# Designing a minibinder against an HTH tetR-type domain-containing protein

The target is an HTH tetR-type domain-containing protein from Gammaproteobacteria.

Target sequence: MDKKSLLIETSLKLFYQDGIHAVGINHILATSGVAKKTLYNHFETKEALIQACVIERDKRFMNWLSQACQHAHSTSQFIEFFFNALDDWINNRVQALGEFRGCFFVNTSAEYSDLDNPIFQQCLQHKLKVKTYIENSLSAFTNDIGECQQLTDQLILLKEGVINSAFIMQDKQAALKAMKILKLSV

Starting binder sequence: DEEIDRLLERVREVAERSDNPSKVQFARKLASNLREAAASGDPVFAHPIPRMMQKIRQLIAELEEEIAQQ

In silico complex, binder last:
């Protein structure tokens, strides 16, 4: 693994585990074994490294989500694949996302909560990307714009509730509960 | 690409001729979403594109049939 990728991998893991403000450059250097000069050759600031970590986490999340859902052939099947994927993640069956510790983007946005902050904006763009992916995927299986948008909103809101309940309440059944809730309301 | 552009132009043509505002609105939204997905450069949006195109073709065929009966 090249030095830039090692820095991103190490930092993303530490940021996700401990929070961004709690993790200093020296902690990243010690954990990665990379020299300080080499880090600053790749990343002018800690903020540049944080932005690279947000981009990397977004890439991993979207690749995982799309691979889990891409073979759905109906709304019912998309819903099942979507919540089964979340069930896998909250139960630590998704190696690419690491040990489940909630939503990296929610946690990061709370530390960089100024709406004009570029890091907050990257977290927002991740959430919009998830919404767009769900809406585009469901559009093939729905009969009108209202149905498509309502299902998209339901999946988005339930996804956020699943992640919150799974992490804070330690509810390992949260994704399956959310899927049952959605099936009763449609 | 060129196939997507042709498909989007077909949506415009049927939308102007149809008296079905609900289906026209859906076709226009899907066309907008398809253009954005194709332009995004993010490979994850490539996954839904084939099914989006298939759905748009289905809506066009339905609208063309309805127009013929107007």
């Amino acid at each position: 693994m090249d030095k830039k990728s090692l820095l991103i991998e190490t930092s993303l893991k530490l940021f996700y585990q401990d929070g961004i403000h709690a993790v200093g450059i020296n902690h990243i250097l010690a954990t990665s074994g990379v020299a300080k000069k080499t880090l600053y050759n790749h990343f002018e600031t800690k903020e540049a490294l944080i932005q690279a970590c947000v981009i990397e986490r977004d890439k991993r999340f979207m690749n995982w989500l799309s691979q889990a859902c891409q073979h759905a052939h109906s709304t019912s099947q998309f819903i099942e694949f979507f919540f089964n994927a979340l069930d896998d993640w909250i139960n630590n069956r998704v190696q690419a996302l690491g040990e489940f510790r909630g939503c990296f983007f929610v946690n990061t946005s709370a530390e960089y909560s100024d709406l004009d902050n570029p890091i907050f904006q990257q977290c927002l763009q991740h959430k919009l990307k998830v919404k767009t992916y769900i809406e585009n995927s469901l559009s093939a299986f729905t009969n009108d714009i209202g149905e498509c948008q309502q299902l998209t909103d339901q999946l988005i809101l339930l996804k956020e509730g699943v992640i919150n309940s799974a992490f804070i309440m330690q509810d390992k059944q949260a994704a399956l509960k959310a899927m049952k809730i959605l099936k009763l309301s449609v | 690409d060129e196939e997507i552009d042709r498909l989007l132009e077909r949506v415009r043509e049927v939308a102007e001729r149809s008296d079905n505002p609900s289906k026209v609105q859906f076709a226009r939204k899907l066309a907008s979403n398809l253009r954005e997905a194709a332009a995004s450069g993010d490979p994850v949006f490539a996954h839904p594109i084939p099914r989006m195109m298939q759905k748009i073709r289905q809506l066009i065929a339905e609208l063309e049939e309805e127009i013929a009966q107007q």

All structures and outcomes here are computed predictions, judged at the modelled interface rather than measured.

## Round 1: Q25N/P48F

Q25N/P48F scores below the starting design, which remains the template for further edits. In binder helix 3, Pro48 rests against target Tyr133 and Asn136; phenylalanine keeps both and reaches Ser137. Binder position 25 only grazes target Ile145 either way. Helix 2 gains polar contacts with target Glu135, but binder His47 loses target Gln70, and binder Arg51 loses target His73 and Phe141. The larger ring may shift helix 3 on its seat.

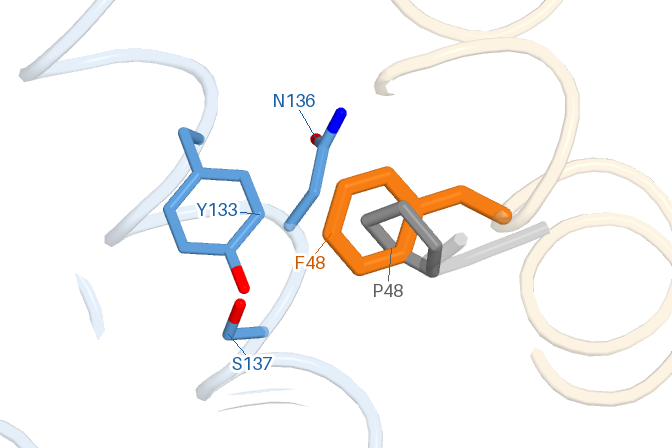
P48F, with the old side chain in gray, the new one in orange, and target Tyr133, Asn136 and Ser137 in blue. Here and below, any dashes link polar atoms that lie close in one sampled model; a bond that most other predictions lack is treated as absent in the text.

## Round 2: K29H/A37H/F45D/R51W

With K29H/A37H/F45D/R51W, computed binding goes down sharply. No reliable complex is predicted, so only the old contacts offer clues. Binder Phe45 lies against target Lys129, Thr132 and Tyr133, a surface that a short, charged aspartate would cover poorly. Tryptophan is also unlikely to reproduce the hydrogen bonds from binder Arg51 to target His73 and the Gln70 backbone.

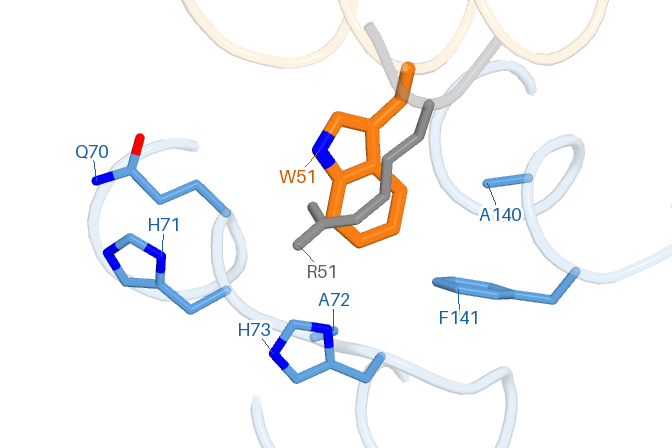
R51W beside target Gln70, His73 and Phe141.

## Round 3: V44F/F45D/H47N/R51F

V44F/F45D/H47N/R51F is far less likely to bind, by the model, and its placement is uncertain. All these edits fall on the contact face of helix 3, where binder Val44 meets target Met62 and Tyr133. Phenylalanine may crowd that spot. F45D recurs from round 2 and is a suspect, though neither round isolates it.

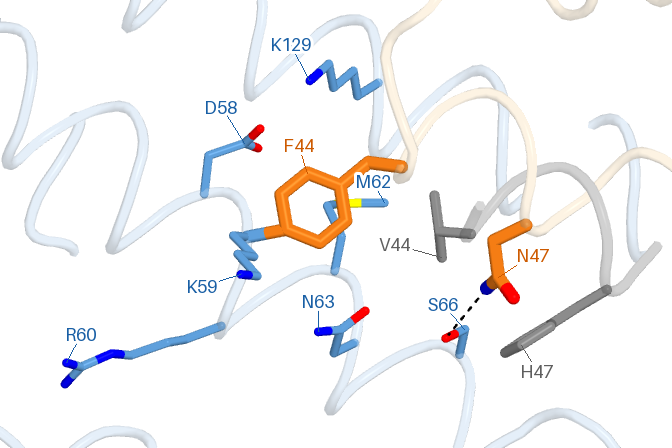
V44F/H47N near target Met62, Asn63, Ser66 and Lys129.

## Round 4: A37R/D42P/P48V/R51E

Predicted binding is greatly reduced by A37R/D42P/P48V/R51E. Proline in the binder loop still touches target Lys129 but cannot replace the salt bridge made by Asp42. Binder Glu51 retains a hydrogen bond to target His73 while losing the Gln70 backbone and Phe141. Binder Val48 keeps the partners of Pro48, and Arg37 settles against target Asn136, so the losses at 42 and 51 are the likelier causes.

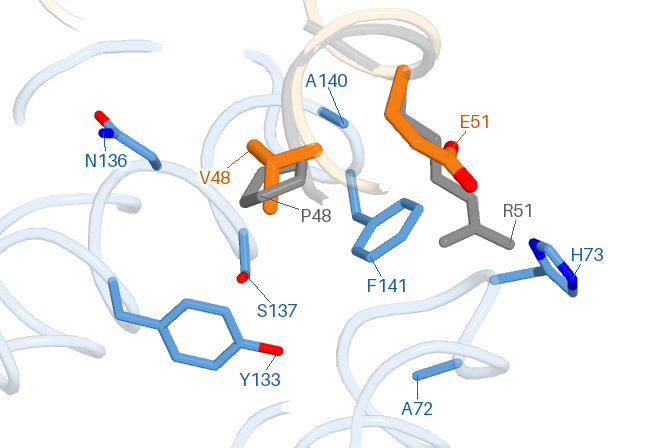
R51E/P48V with target His73, Tyr133, Asn136 and Phe141.

## Round 5: L30T/M52K

L30T/M52K scores far below the template, with no dependable bound structure. Binder Leu30, in helix 2, leans on target Ser139, and binder Met52 on target Asn136. Although those partners are polar, the nonpolar side chains may supply a close fit that a shorter threonine and a charged lysine cannot.

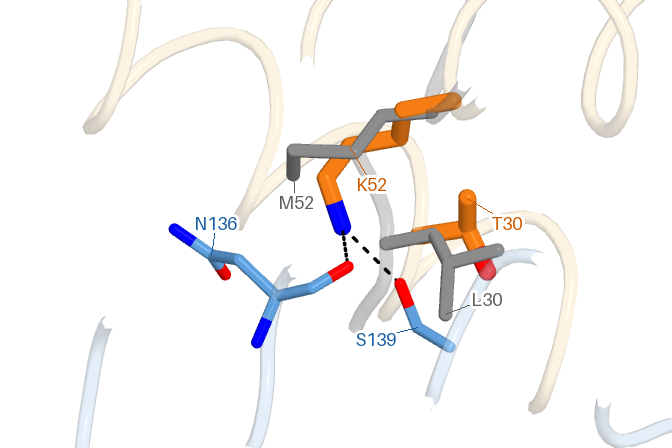
M52K/L30T next to target Asn136 and Ser139.

## Round 6: H47Q/R51N

H47Q/R51N is expected to enhance affinity and becomes the template. Binder Gln47 keeps the histidine's contact with target Gln70 and adds Tyr133. Binder Asn51 gives up the arginine's hydrogen bonds and merely brushes target Ala72, Ala140 and Phe141. Those bonds are thus dispensable here, perhaps because flexible glutamine fits better against the tyrosine.

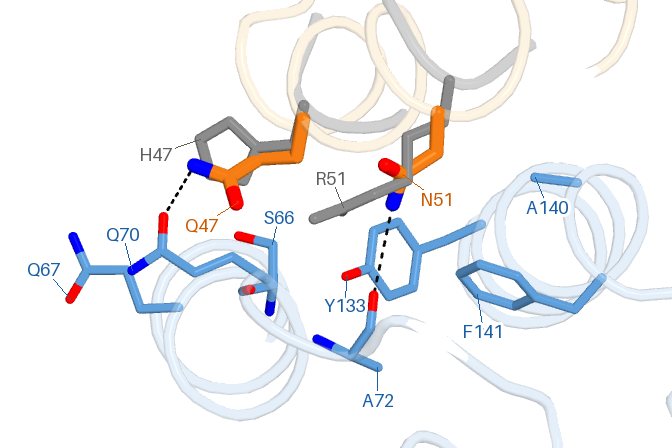
H47Q/R51N among target Gln70, Ala72, Tyr133 and Phe141.

## Round 7: K29E/P48T/N51R/K55A

Computed binding drops steeply with K29E/P48T/N51R/K55A, and the binder cannot be placed with confidence. Binder Lys55 lies along target Ala140 and hydrogen-bonds to the Thr142 backbone, which an alanine side chain cannot do. Binder Glu29 may also be repelled by target Glu135. Arg51 was tolerated at the start, making it a weaker suspect.

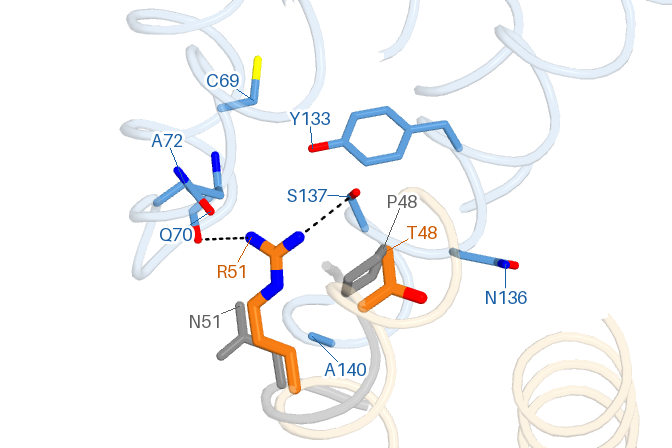
N51R/P48T with target Gln70, Tyr133 and Asn136.

## Round 8: Q25R/K29Y

Q25R/K29Y scores above the template and replaces it. Where binder Lys29 touched only target Ile145, tyrosine spreads across Glu135, Ile145 and Cys148 and hydrogen-bonds to Glu135. A ring tipped with a hydroxyl suits such a nonpolar patch bordered by a carboxylate. Binder Lys55 also gains a hydrogen bond to target Asn143. Binder Arg25 has less contact with target Ile145 than glutamine had, so Tyr29 is the likelier contributor, though untested alone.

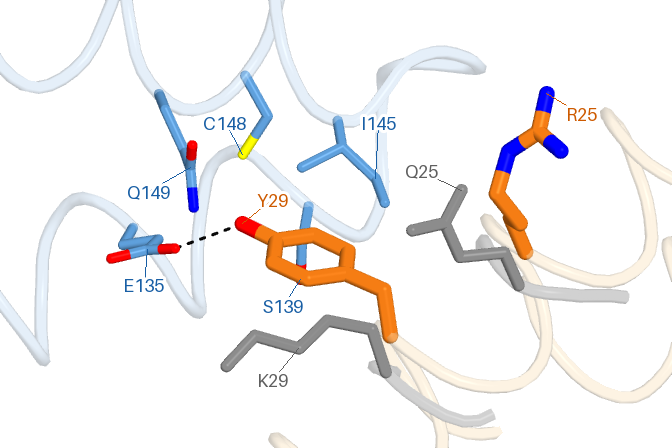
K29Y/Q25R beside target Glu135, Ile145 and Cys148.

## Round 9: L30N/D42Q

L30N/D42Q is expected to reduce affinity severely, and yields no trustworthy complex. Neutral glutamine cannot keep the salt bridge from binder Asp42 to target Lys129, while asparagine replaces the nonpolar leucine facing target Ser139. Either could account for the loss.

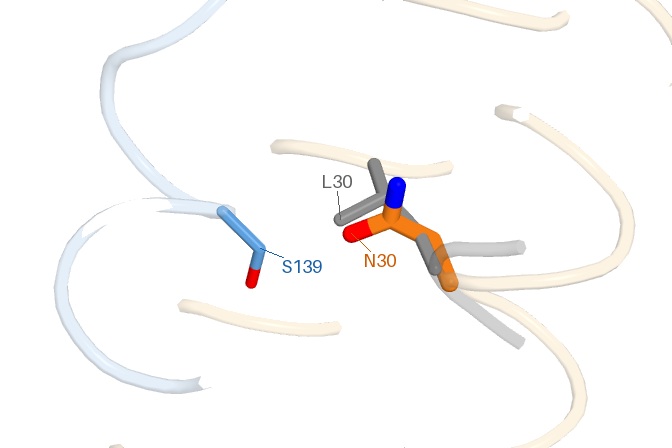
L30N next to target Ser139.

## Round 10: Y29N/L30D

By the model, Y29N/L30D is much less likely to bind, and no clear docking emerges. Asparagine is probably too small to span target Glu135, Ile145 and Cys148 as binder Tyr29 does. Aspartate puts a charge at binder position 30, where partial burial would be costly.

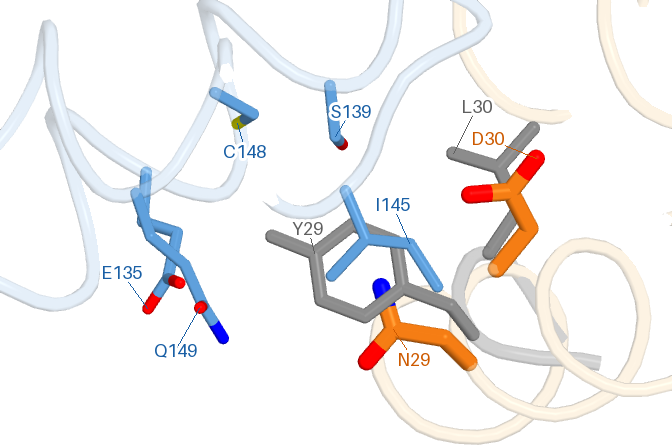
Y29N/L30D with target Glu135, Ser139, Ile145 and Cys148.

## Round 11: R12P/F26L

Predicted binding is essentially unchanged by R12P/F26L, and the template stays. Binder Phe26 covers target Thr142 through Ile145; leucine keeps only Thr142 and Asn143, suggesting that the ring's wider reach adds little. Binder Tyr29 trades target Cys148 for Ser139. Position 12, in binder helix 1, has no lasting target contact, and proline's tendency to break helices brings no evident penalty.

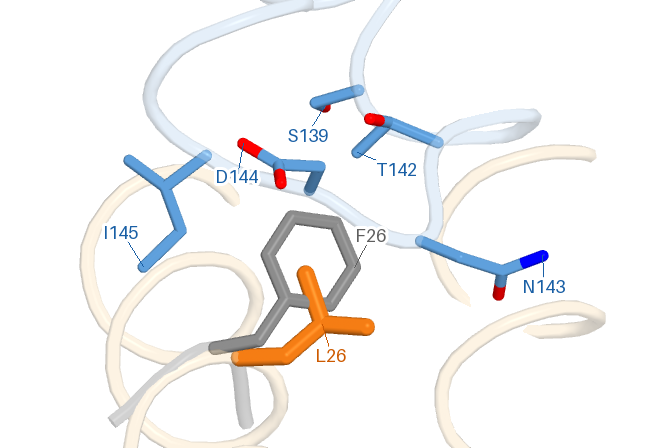
F26L near target Thr142, Asn143, Asp144 and Ile145.

## Round 12: A31G/S32G

A31G/S32G scores about level with the template and is not kept. Neither helix 2 position engages the target consistently, before or after, which may explain why even glycine is tolerated.

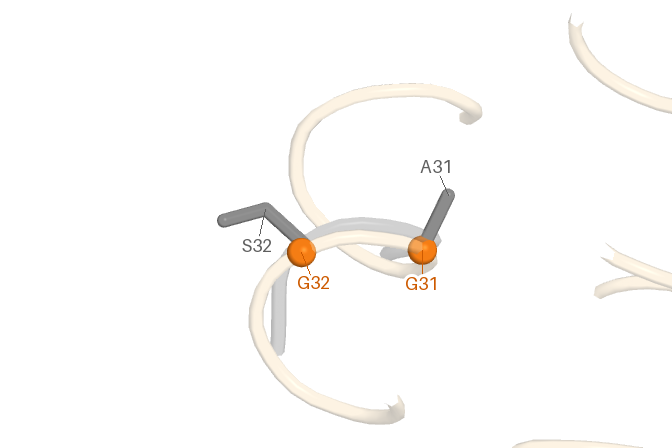
A31G/S32G, with no target residue near enough to draw.

## Round 13: F26L/L30V/E36G/Q69R

Computed binding goes up with F26L/L30V/E36G/Q69R, which becomes the template. Binder Leu26 retains only target Asn143, and binder Val30 just skims target Ser139. Their neighbours gain: binder Tyr29 now touches that serine, and Asn33 hydrogen-bonds to it. Binder Asp42 also nestles against target Lys129. Smaller nonpolar side chains may let helix 2 seat better. Binder positions 36 and 69 remain without stable target contacts.

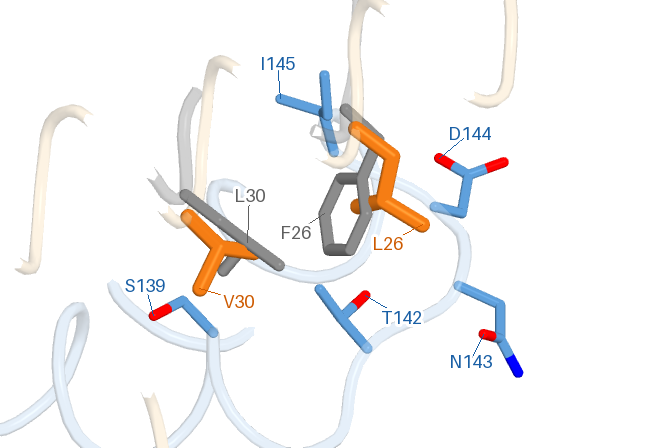
F26L/L30V beside target Ser139, Asn143 and Ile145.

## Round 14: A37V/D42N/V44R/Q47H

A37V/D42N/V44R/Q47H strongly reduces predicted binding. Binder Asn42 loses the salt bridge to target Lys129. Binder Arg44 leaves the valine's site on target Met62, Lys129 and Tyr133 for Lys59 and Asn63, while binder Phe45 exchanges target Thr132 for Met62. Binder His47 preserves the glutamine's contacts, including a hydrogen bond to target Tyr133, and binder Val37 meets target Asn136, so the damage probably arises at 42 and 44.

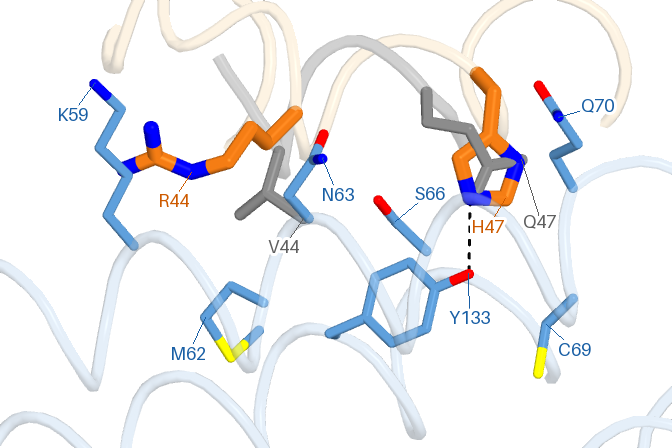
Q47H/V44R among target Lys59, Met62, Asn63, Gln70 and Tyr133.

## Round 15: L26F/V30L

L26F/V30L scores below the template. The restored side chains recover their contacts with target Ser139 and Thr142 through Ile145, but binder Tyr29 and Asn33 both lose that serine. Because E36G/Q69R is still present, this reversal shows that the smaller pair contributes to the predicted gain, without separating Leu26 from Val30.

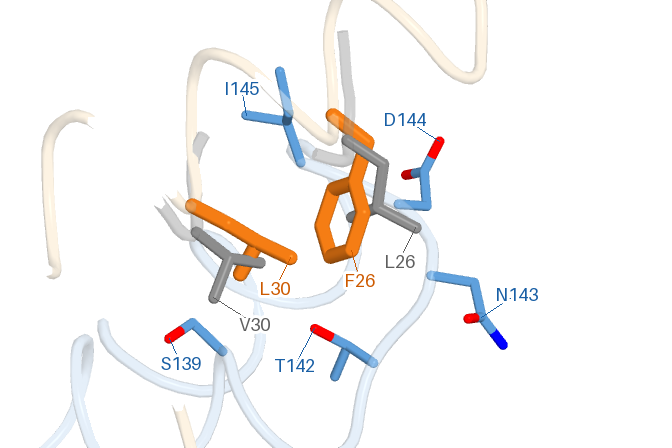
L26F/V30L with target Ser139, Thr142, Asn143 and Ile145.

## What the target wants from a binder

The best design comes from round 13. It carries Q25R/F26L/K29Y/L30V/E36G/H47Q/R51N/Q69R, and its predicted binding is far better than at the start, with a confidently modelled interface.

Final binder sequence: DEEIDRLLERVREVAERSDNPSKVRLARYVASNLRGAAASGDPVFAQPIPNMMQKIRQLIAELEEEIARQ

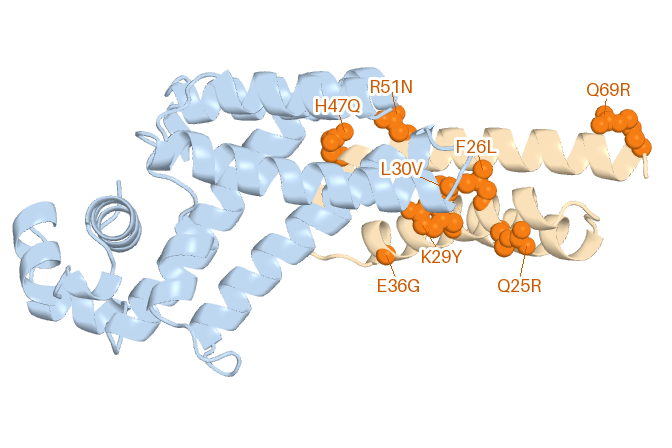
The final complex, with the target in pale blue, the binder in pale orange, and side chains that differ from the start as orange spheres.

In the binder's loop and helix 3, the predictions favor an acidic Asp42 opposite target Lys129, and nonpolar Val44, Phe45, Pro48 and Met52 over target Met62, Tyr133 and Asn136. They prefer the neutral amides Gln47 and Asn51 as a pair, facing target Gln70, Tyr133 and Phe141, and retain binder Lys55 as a long hydrogen-bond donor to target Thr142 and Asn143.

In binder helix 2, they favor Tyr29 across target Glu135, Ile145 and Cys148. Modest nonpolar side chains at binder positions 26 and 30 appear to let Tyr29 and Asn33 reach target Ser139.

Predicted binding falls in designs that remove the binder's charge at 42, make 30 polar, put charges at 44, 45 or 52, or replace Pro48. Each of these came with other edits, so they are cautions rather than isolated effects.